Substitutions in a nanobody directed at a Sphingobacterium Toprim domain-containing protein

The surface covered by the nanobody on its target, a Toprim domain-containing protein from Sphingobacterium, comprised two strands, the turn between them and a neighbouring helix. All structures and binding outcomes described here were predicted by computation, and none came from an assay.

Target sequence: MLTDTIGVIEPCMARQHLLFHTTNDLLNFCQLYPHWKDKPGQNVFTALGLSPSSSQLQELIIRFPNARLVGVFDNDIVGNVLDCKIVLWQRSKNIQFRLIQNDVTFRFKGIDFKIPAGEFSLHRFKTLTGIRSTYRTIKPKQYVSFLAMSSHTMGSL

Starting nanobody: QVQLVESGGGLVQAGGSLRLSCAVSGRTSSIKNVGWFRQAPGKEREFVAGILWRGSVTYVADSAKGRFTISRDNAKNSVYLQMDSLKPEDTALYYCAATPSERALFLVSPEKYDYWGQGTQVTVSS

Here is the predicted structure of the unmutated complex.
Amino acid sequence: MLTDTIGVIEPCMARQHLLFHTTNDLLNFCQLYPHWKDKPGQNVFTALGLSPSSSQLQELIIRFPNARLVGVFDNDIVGNVLDCKIVLWQRSKNIQFRLIQNDVTFRFKGIDFKIPAGEFSLHRFKTLTGIRSTYRTIKPKQYVSFLAMSSHTMGSL
Amino acid sequence: QVQLVESGGGLVQAGGSLRLSCAVSGRTSSIKNVGWFRQAPGKEREFVAGILWRGSVTYVADSAKGRFTISRDNAKNSVYLQMDSLKPEDTALYYCAATPSERALFLVSPEKYDYWGQGTQVTVSS
Repeated sequence: MLTDTIGVIEPCMARQHLLFHTTNDLLNFCQLYPHWKDKPGQNVFTALGLSPSSSQLQELIIRFPNARLVGVFDNDIVGNVLDCKIVLWQRSKNIQFRLIQNDVTFRFKGIDFKIPAGEFSLHRFKTLTGIRSTYRTIKPKQYVSFLAMSSHTMGSL
Repeated sequence: QVQLVESGGGLVQAGGSLRLSCAVSGRTSSIKNVGWFRQAPGKEREFVAGILWRGSVTYVADSAKGRFTISRDNAKNSVYLQMDSLKPEDTALYYCAATPSERALFLVSPEKYDYWGQGTQVTVSS
């Protein structure tokens, strides 16, 4: 886990905390949208690594208590499931998600849900479960990842 | 407005299978969820399974997990409940119900459904 606090003098003053899978995702995002670094002390950036945990998230919430979490994960099954896990970890909950025959499955409050992978998203999850959160997401438009978006944007007309 | 007609109930031996059908007619564009409920004598109606009217999201109660499958046929405006490995405890009057709400957790409660069928009897003998 790597946290970029450049320009953050007091952690309690941070307003937004952007979360990424990898350091490369973080760097590519900031290259695409450099304005996120233009407001000193407001934004914190963390690359969580390949196996994010509830304890990592709780550590970040304690360190930056006033920052709104913003998930900047890939637009795929792993990224969309991670968005749901973060919302659950904010509430001290944990759910096992499984991918079975191209369906995402999970159990919540005694009900087993089965959602086609192509229809699975944080929005669908929140609608089905009734869970509310201030957690925000930013997704690459028309691409699986910000890396793919960055590569296409720099290499095309 | 919306009419629901169940069919496919009957008498079956324990371990057997039945397929229930729910034909949905009328103003179906307002419907977001279709669910199956059951009511045994002297008991309250309980949720069995549900499906979003658009898409393929399904949700199933623990009592039916691994044994019952809910599905939809768009061409026939019908919802099906495939019931396998039936037990005497599954004996009940089975109801199909519909609602404009897509909040699945609200939808395990019978009072959240606006439209109901007449029910089809399922009897599982030992």

Residues were numbered sequentially along each chain, not by an antibody scheme. At the start, binder Thr58 and Val60 made backbone hydrogen bonds with target Lys114 and Asp112, while Ala104 and Leu105 in the binder's CDR3 loop bonded to the backbone of target Leu128. Each step was made from, and compared with, the best design so far, called the template.

The first step combined G55S, F106Y and E111D, which the model estimated to boost binding. In CDR2, Gly55 had only grazed target Glu119, whereas Ser55 formed a hydrogen bond with it. CDR3 positions 106 and 111 had no steady target contact before or after. Pairing a hydroxyl with a carboxylate was a plausible source of the gain, although no substitution was isolated. All three were carried forward.

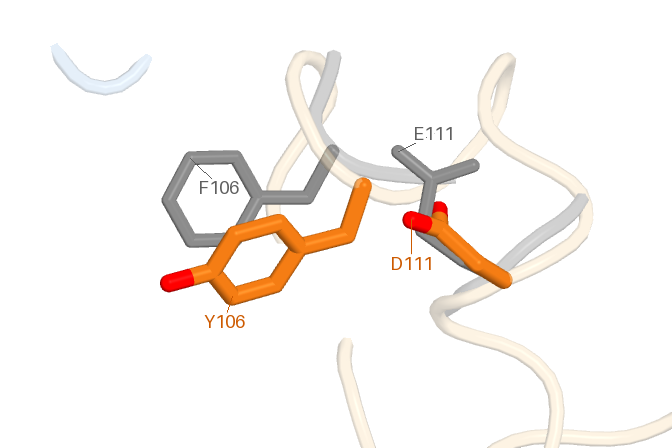
F106Y and E111D, with old side chains in gray and new ones in orange; target residues, blue in close-ups, are too distant to appear here. Each close-up shows one of several predicted models, with close polar atoms joined by dashes; some don't hold up in repeat predictions, and the text doesn't count them.

Engineered into the template, S29F roughly preserved predicted binding. Neither serine nor phenylalanine at this CDR1 position engaged the target, so the added ring apparently had nothing to pack against. Binder Lys65 no longer lay near the like-charged target Arg107, with no evident benefit. The template was kept.

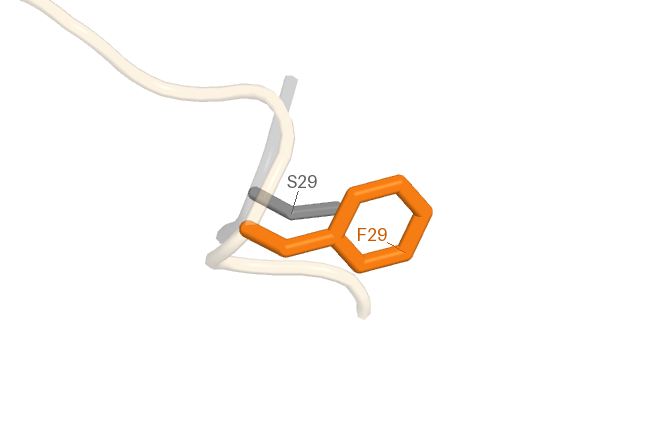
S29F, with no target residue near enough to be drawn.

The predicted affinity of the S55Y variant seemed about the same as that of the template. The serine's hydrogen bond to target Glu119 gave way to tyrosine packing against Glu119 and Arg124. Binder Glu102 gained a salt bridge to target Arg124, while binder Ser56 lost its contact with target Pro116. These changes may have cancelled out, and Ser55 stayed.

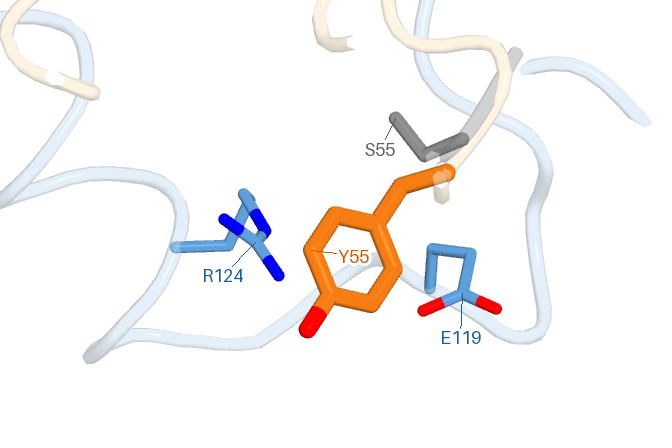
S55Y with target Glu119 and Arg124.

For V57Y, computed affinity was sharply down. Val57 in CDR2 had rested against target Ile115 and Leu128, a hydrophobic patch between strand and helix. The variant could not be placed on the target reliably, which suggested that a site suited to a compact aliphatic group had too little room for tyrosine. Valine was retained.

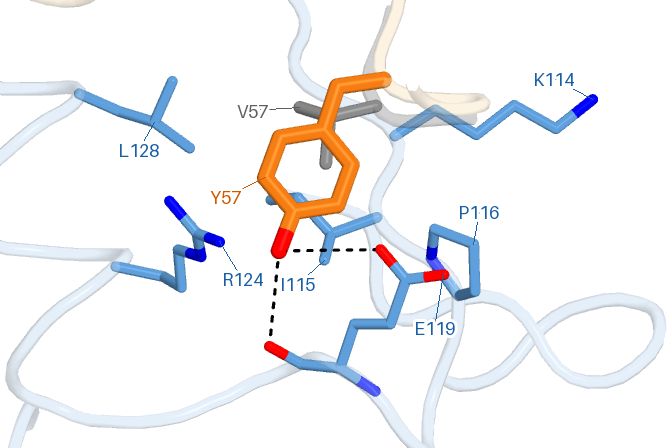
V57Y with target Ile115, Pro116, Glu119, Arg124 and Leu128.

With L107R in place, the binder was predicted to outbind the template by a wide margin. Neither residue at this CDR3 position held a steady target contact, but its neighbours changed. Binder Glu102 gained a salt bridge to target Arg124, and binder Leu105 packed against target Phe113. Binder Ala104 gained a backbone hydrogen bond to target Thr127 while losing its packing on Leu128. The arginine probably acted indirectly, by favoring a better-seated loop conformation. This variant became the template.

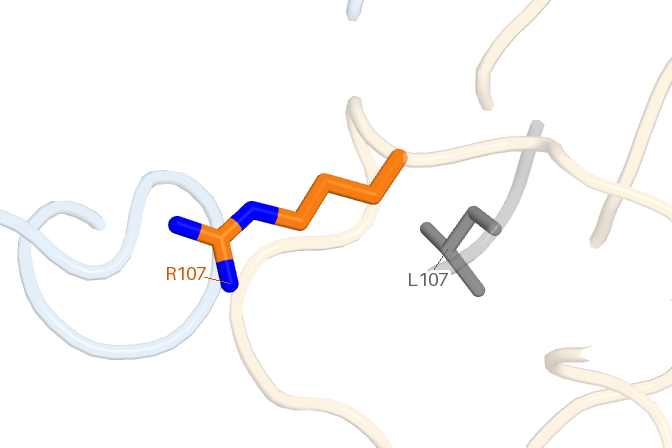
L107R in superimposed designs, with no target residue close enough to show.

The model estimated that S101T left binding essentially unchanged. This CDR3 position made no lasting contact with the target as serine or threonine, and the extra methyl group seemed to matter little. The substitution was not adopted.

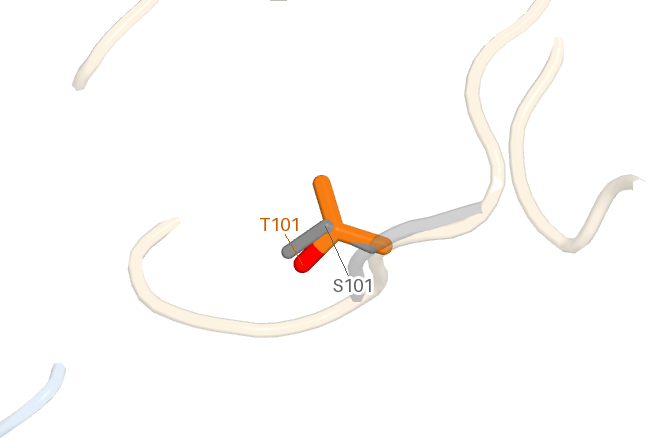
S101T, with no target residue within drawing distance.

Introduced together, S55K, R103S and A104P greatly loosened predicted binding. Lys55 turned the hydrogen bond with target Glu119 into a salt bridge but brought positive charge near target Arg124. Ser103 only brushed target Thr127, where Arg103 had lain near target Arg132. Pro104 kept only glancing contacts in place of alanine's backbone hydrogen bonds to target Thr127 and Leu128, and binder Tyr106 lost the packing it had by then acquired on target Ile111. Proline lacks an amide hydrogen and restricts the backbone, making it a likely but unproven cause. The template stood.

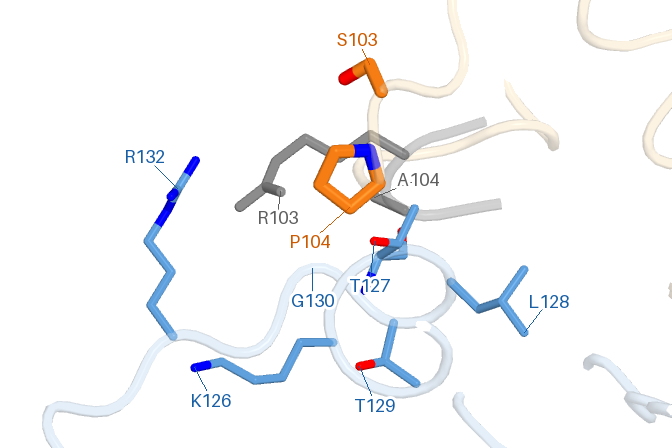
A104P and R103S with target Lys126 through Gly130 and Arg132.

The variant carrying R103E, L105A and V108I had a far lower predicted affinity than the template. Leu105 had packed against target Phe113 and Leu128, which the short alanine scarcely reached. The backbone hydrogen bonds from binder positions 104 and 105 disappeared, as did the contact of binder Tyr106 with target Phe108. Glu103 merely grazed target Thr127 and formed no salt bridge with Arg132, while Ile108 kept valine's contact with target Ile111. Loss of the leucine's hydrophobic bulk may have unseated the loop. None of the three was kept.

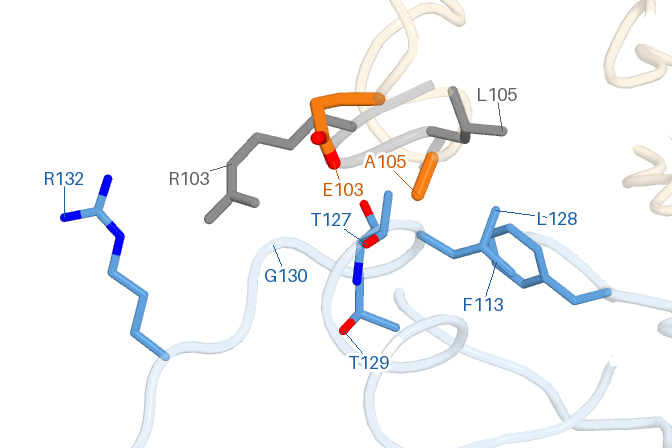
L105A and R103E with target Phe113, Thr127 through Gly130 and Arg132.

For S56D, T58V and Y59R in CDR2, computed affinity fell steeply. In the template, Ser56 had touched target Pro116, Thr58 had paired with the backbone of target Lys114, and Tyr59 had covered target Ile111 and Phe113. No dependable binding mode emerged for the variant. Placing charges against these nonpolar residues was a possible cause, though the effects could not be separated. The set was discarded.

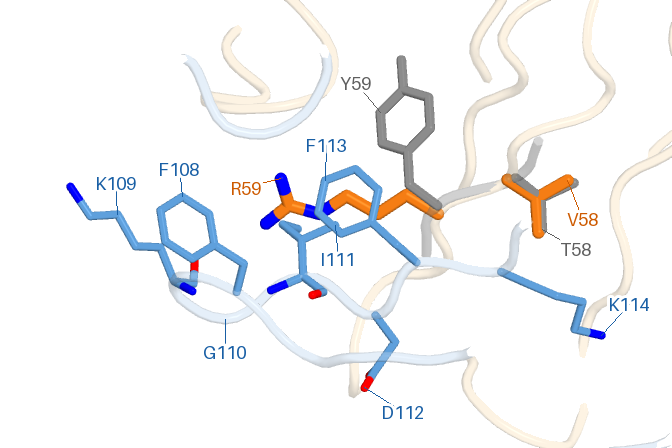
T58V and Y59R in superimposed designs, with target Phe108 through Lys114.

With Y106F in place, the binder was predicted to fall far short of the template. Although it had lacked steady contacts when first introduced, Tyr106 now packed against target Phe108, Lys109, Ile111 and Thr129. Phenylalanine lay against target Gly130 instead. Binder Leu105 shifted from target Leu128 toward Phe108 and Lys109, and binder Ala104 lost its backbone hydrogen bonds. Since only a hydroxyl had been removed, that polar group probably helped to position the ring and its loop. Tyrosine remained in the template.

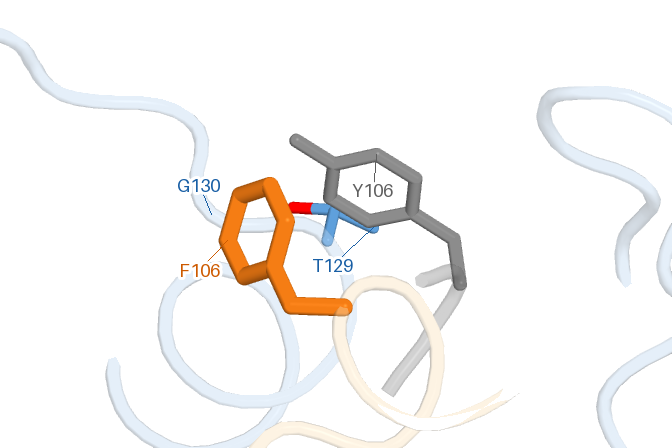
Y106F in superimposed designs, with target Thr129 and Gly130.

The model estimated that S56G, T58A and E102S together greatly diminished binding, and it gave no trustworthy placement for the variant. Ser56 and Thr58 had lain along the target strand at Pro116 and Lys114, while Glu102 had paired with target Arg124 and packed against Thr127. Smaller side chains may have loosened CDR2 while removing a complementary charge from CDR3. The template was unchanged.

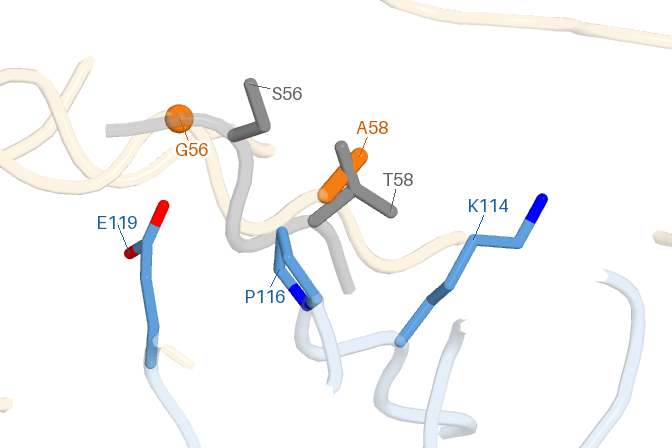
T58A and S56G in superimposed designs, with target Lys114, Pro116 and Glu119.

Engineered into the template, R103L markedly weakened modelled binding. Arg103 had sat near target Arg132, so removing its charge might have been expected to help. Leucine, however, made only marginal contact with target Thr127, and both the salt bridge of binder Glu102 and the backbone hydrogen bonds of binder Ala104 were lost. The arginine's own contacts did not explain its value, which perhaps lay in supporting the loop's shape. It was retained.

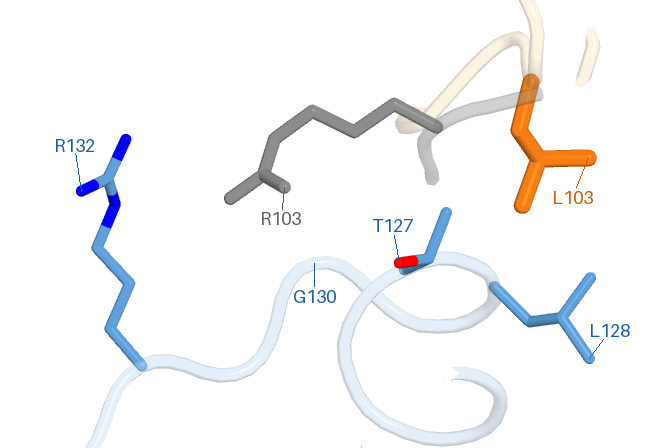
R103L with target Thr127, Leu128, Gly130 and Arg132.

The predicted affinity of the variant with V57T, T58V and A104G was lower than the template's. Thr57 still met target Ile115 but no longer Leu128. Val58 preserved the backbone hydrogen bond to target Lys114 and added packing there. Gly104 kept the bond to target Thr127 but lost that to Leu128, and binder Tyr106 left target Ile111. A more polar residue at 57 and a more flexible one at 104 may both have weakened the hold on Leu128. The variant was set aside.

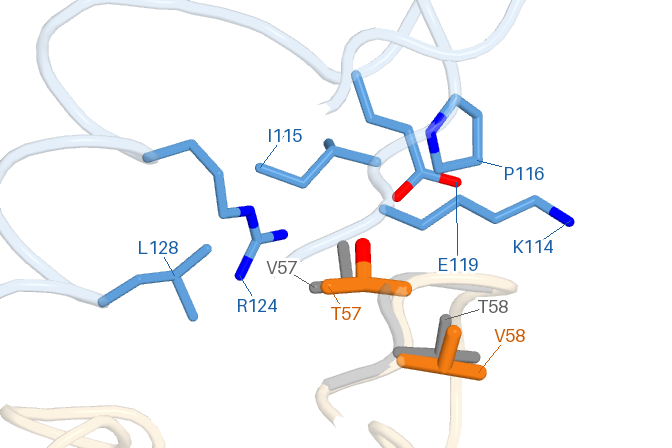
V57T and T58V with target Lys114, Ile115, Pro116 and Leu128.

For K32Y in CDR1, computed affinity was down substantially. Lys32 had made no steady contact with the target, yet the variant had no reliable bound arrangement. The contacts did not explain this result, although an effect on the neighbouring loops was conceivable. Lysine stayed.

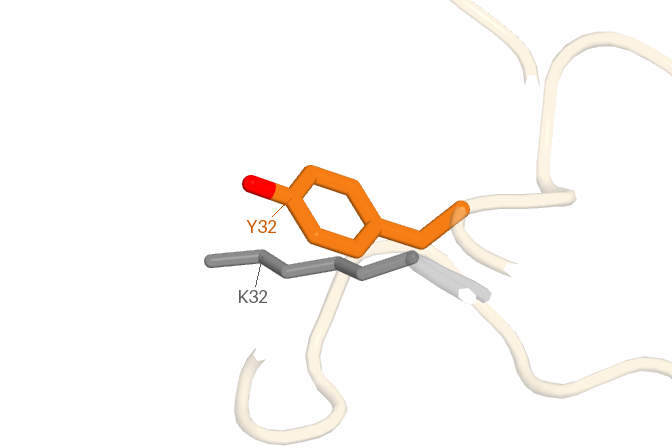
K32Y, with no target residue close enough to be included.

With V57N, E102M and A104L in place, the binder was predicted to underperform the template severely, and its position on the target was uncertain. Asparagine put a polar amide where valine had met target Ile115 and Leu128. Methionine could not replace the salt bridge to target Arg124, and leucine added bulk where alanine had bonded to the backbone of target Thr127 and Leu128. Any of these could have contributed, and none was carried forward.

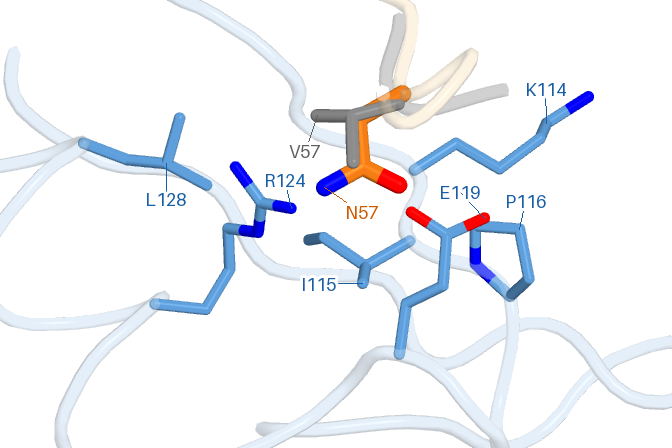
V57N in superimposed designs, with target Ile115, Pro116, Glu119, Arg124 and Leu128.

The model estimated that S55G, T99S and E102G strongly reduced binding. Gly55 gave up the hydrogen bond to target Glu119, and Gly102 lost the contacts with target Arg124 and Thr127. Position 99 stayed out of contact. Binder Ala104 lost its backbone bonds and binder Leu105 left target Phe113, although binder Tyr106 gained packing on target Leu128. The glycines probably cost both polar pairing and loop rigidity. The template was kept.

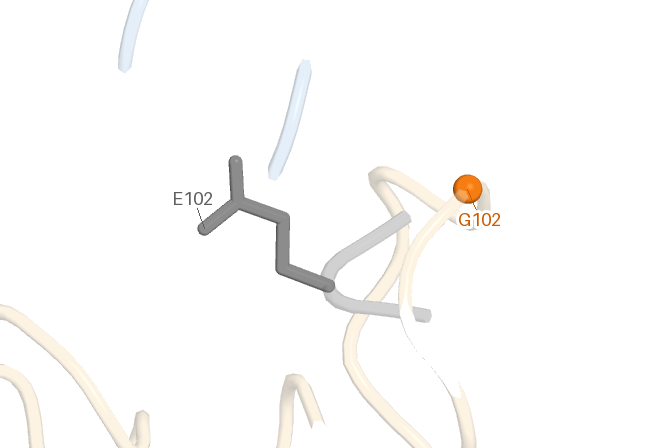
E102G in superimposed designs, with no target residue near enough to appear.

Engineered into the template, T99A, Y106W and K112E tightened predicted binding. Trp106 kept the tyrosine's packing against target Phe108, Lys109, Ile111 and Thr129 and added a hydrogen bond to the backbone of Thr129. Binder positions 99 and 112 had no steady target contact in either form. The indole, a broad ring with a hydrogen-bond donor, offered the most direct explanation, but it was not tested alone. All three substitutions were adopted.

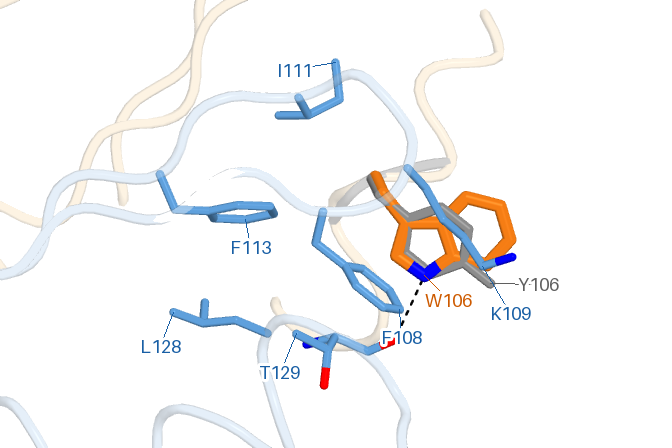
Y106W with target Phe108, Lys109, Ile111, Phe113, Leu128 and Thr129.

This variant was the best design overall, with a confidently modelled interface and far better predicted binding than the starting nanobody. It differed from the start by G55S, T99A, F106W, L107R, E111D and K112E.

Final nanobody: QVQLVESGGGLVQAGGSLRLSCAVSGRTSSIKNVGWFRQAPGKEREFVAGILWRSSVTYVADSAKGRFTISRDNAKNSVYLQMDSLKPEDTALYYCAAAPSERALWRVSPDEYDYWGQGTQVTVSS

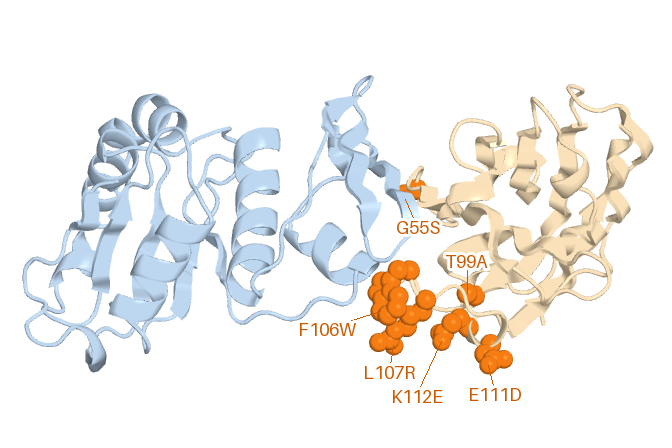
The final complex, with the target in pale blue, the binder in pale orange and side chains that differ from the start as orange spheres.

Overall, the predictions favored a binder that paired its backbone with both the target's strand and the end of its helix, and covered the hydrophobic surface between them. Along the strand, binder Thr58 and Val60 supplied the backbone bonds, while binder Phe47, Tyr59 and Val108 surrounded target Ile111. Framework Asp62 and Lys65 formed salt bridges with target Arg107 and Asp112, respectively, though neither was varied. Binder position 57 did best with the compact, nonpolar valine, and position 55 accepted serine or tyrosine beside target Glu119.

In CDR3, the predictions favored an acidic residue at 102 facing target Arg124, alanine at 104, leucine at 105 and an aromatic ring with a hydrogen-bond donor at 106. The evidence for 102, 104 and 105 came only from combined substitutions. Binder Lys32, Arg103 and Arg107 were each preferred in single substitutions despite lacking favorable contacts of their own. The changes to avoid were a bulky ring at 57, a return to phenylalanine at 106 and replacement of Arg103 merely to relieve a like-charge pairing. Less certainly, the predictions also disfavored charges against the strand's nonpolar residues and changes that pulled the CDR3 backbone away from target Thr127 and Leu128.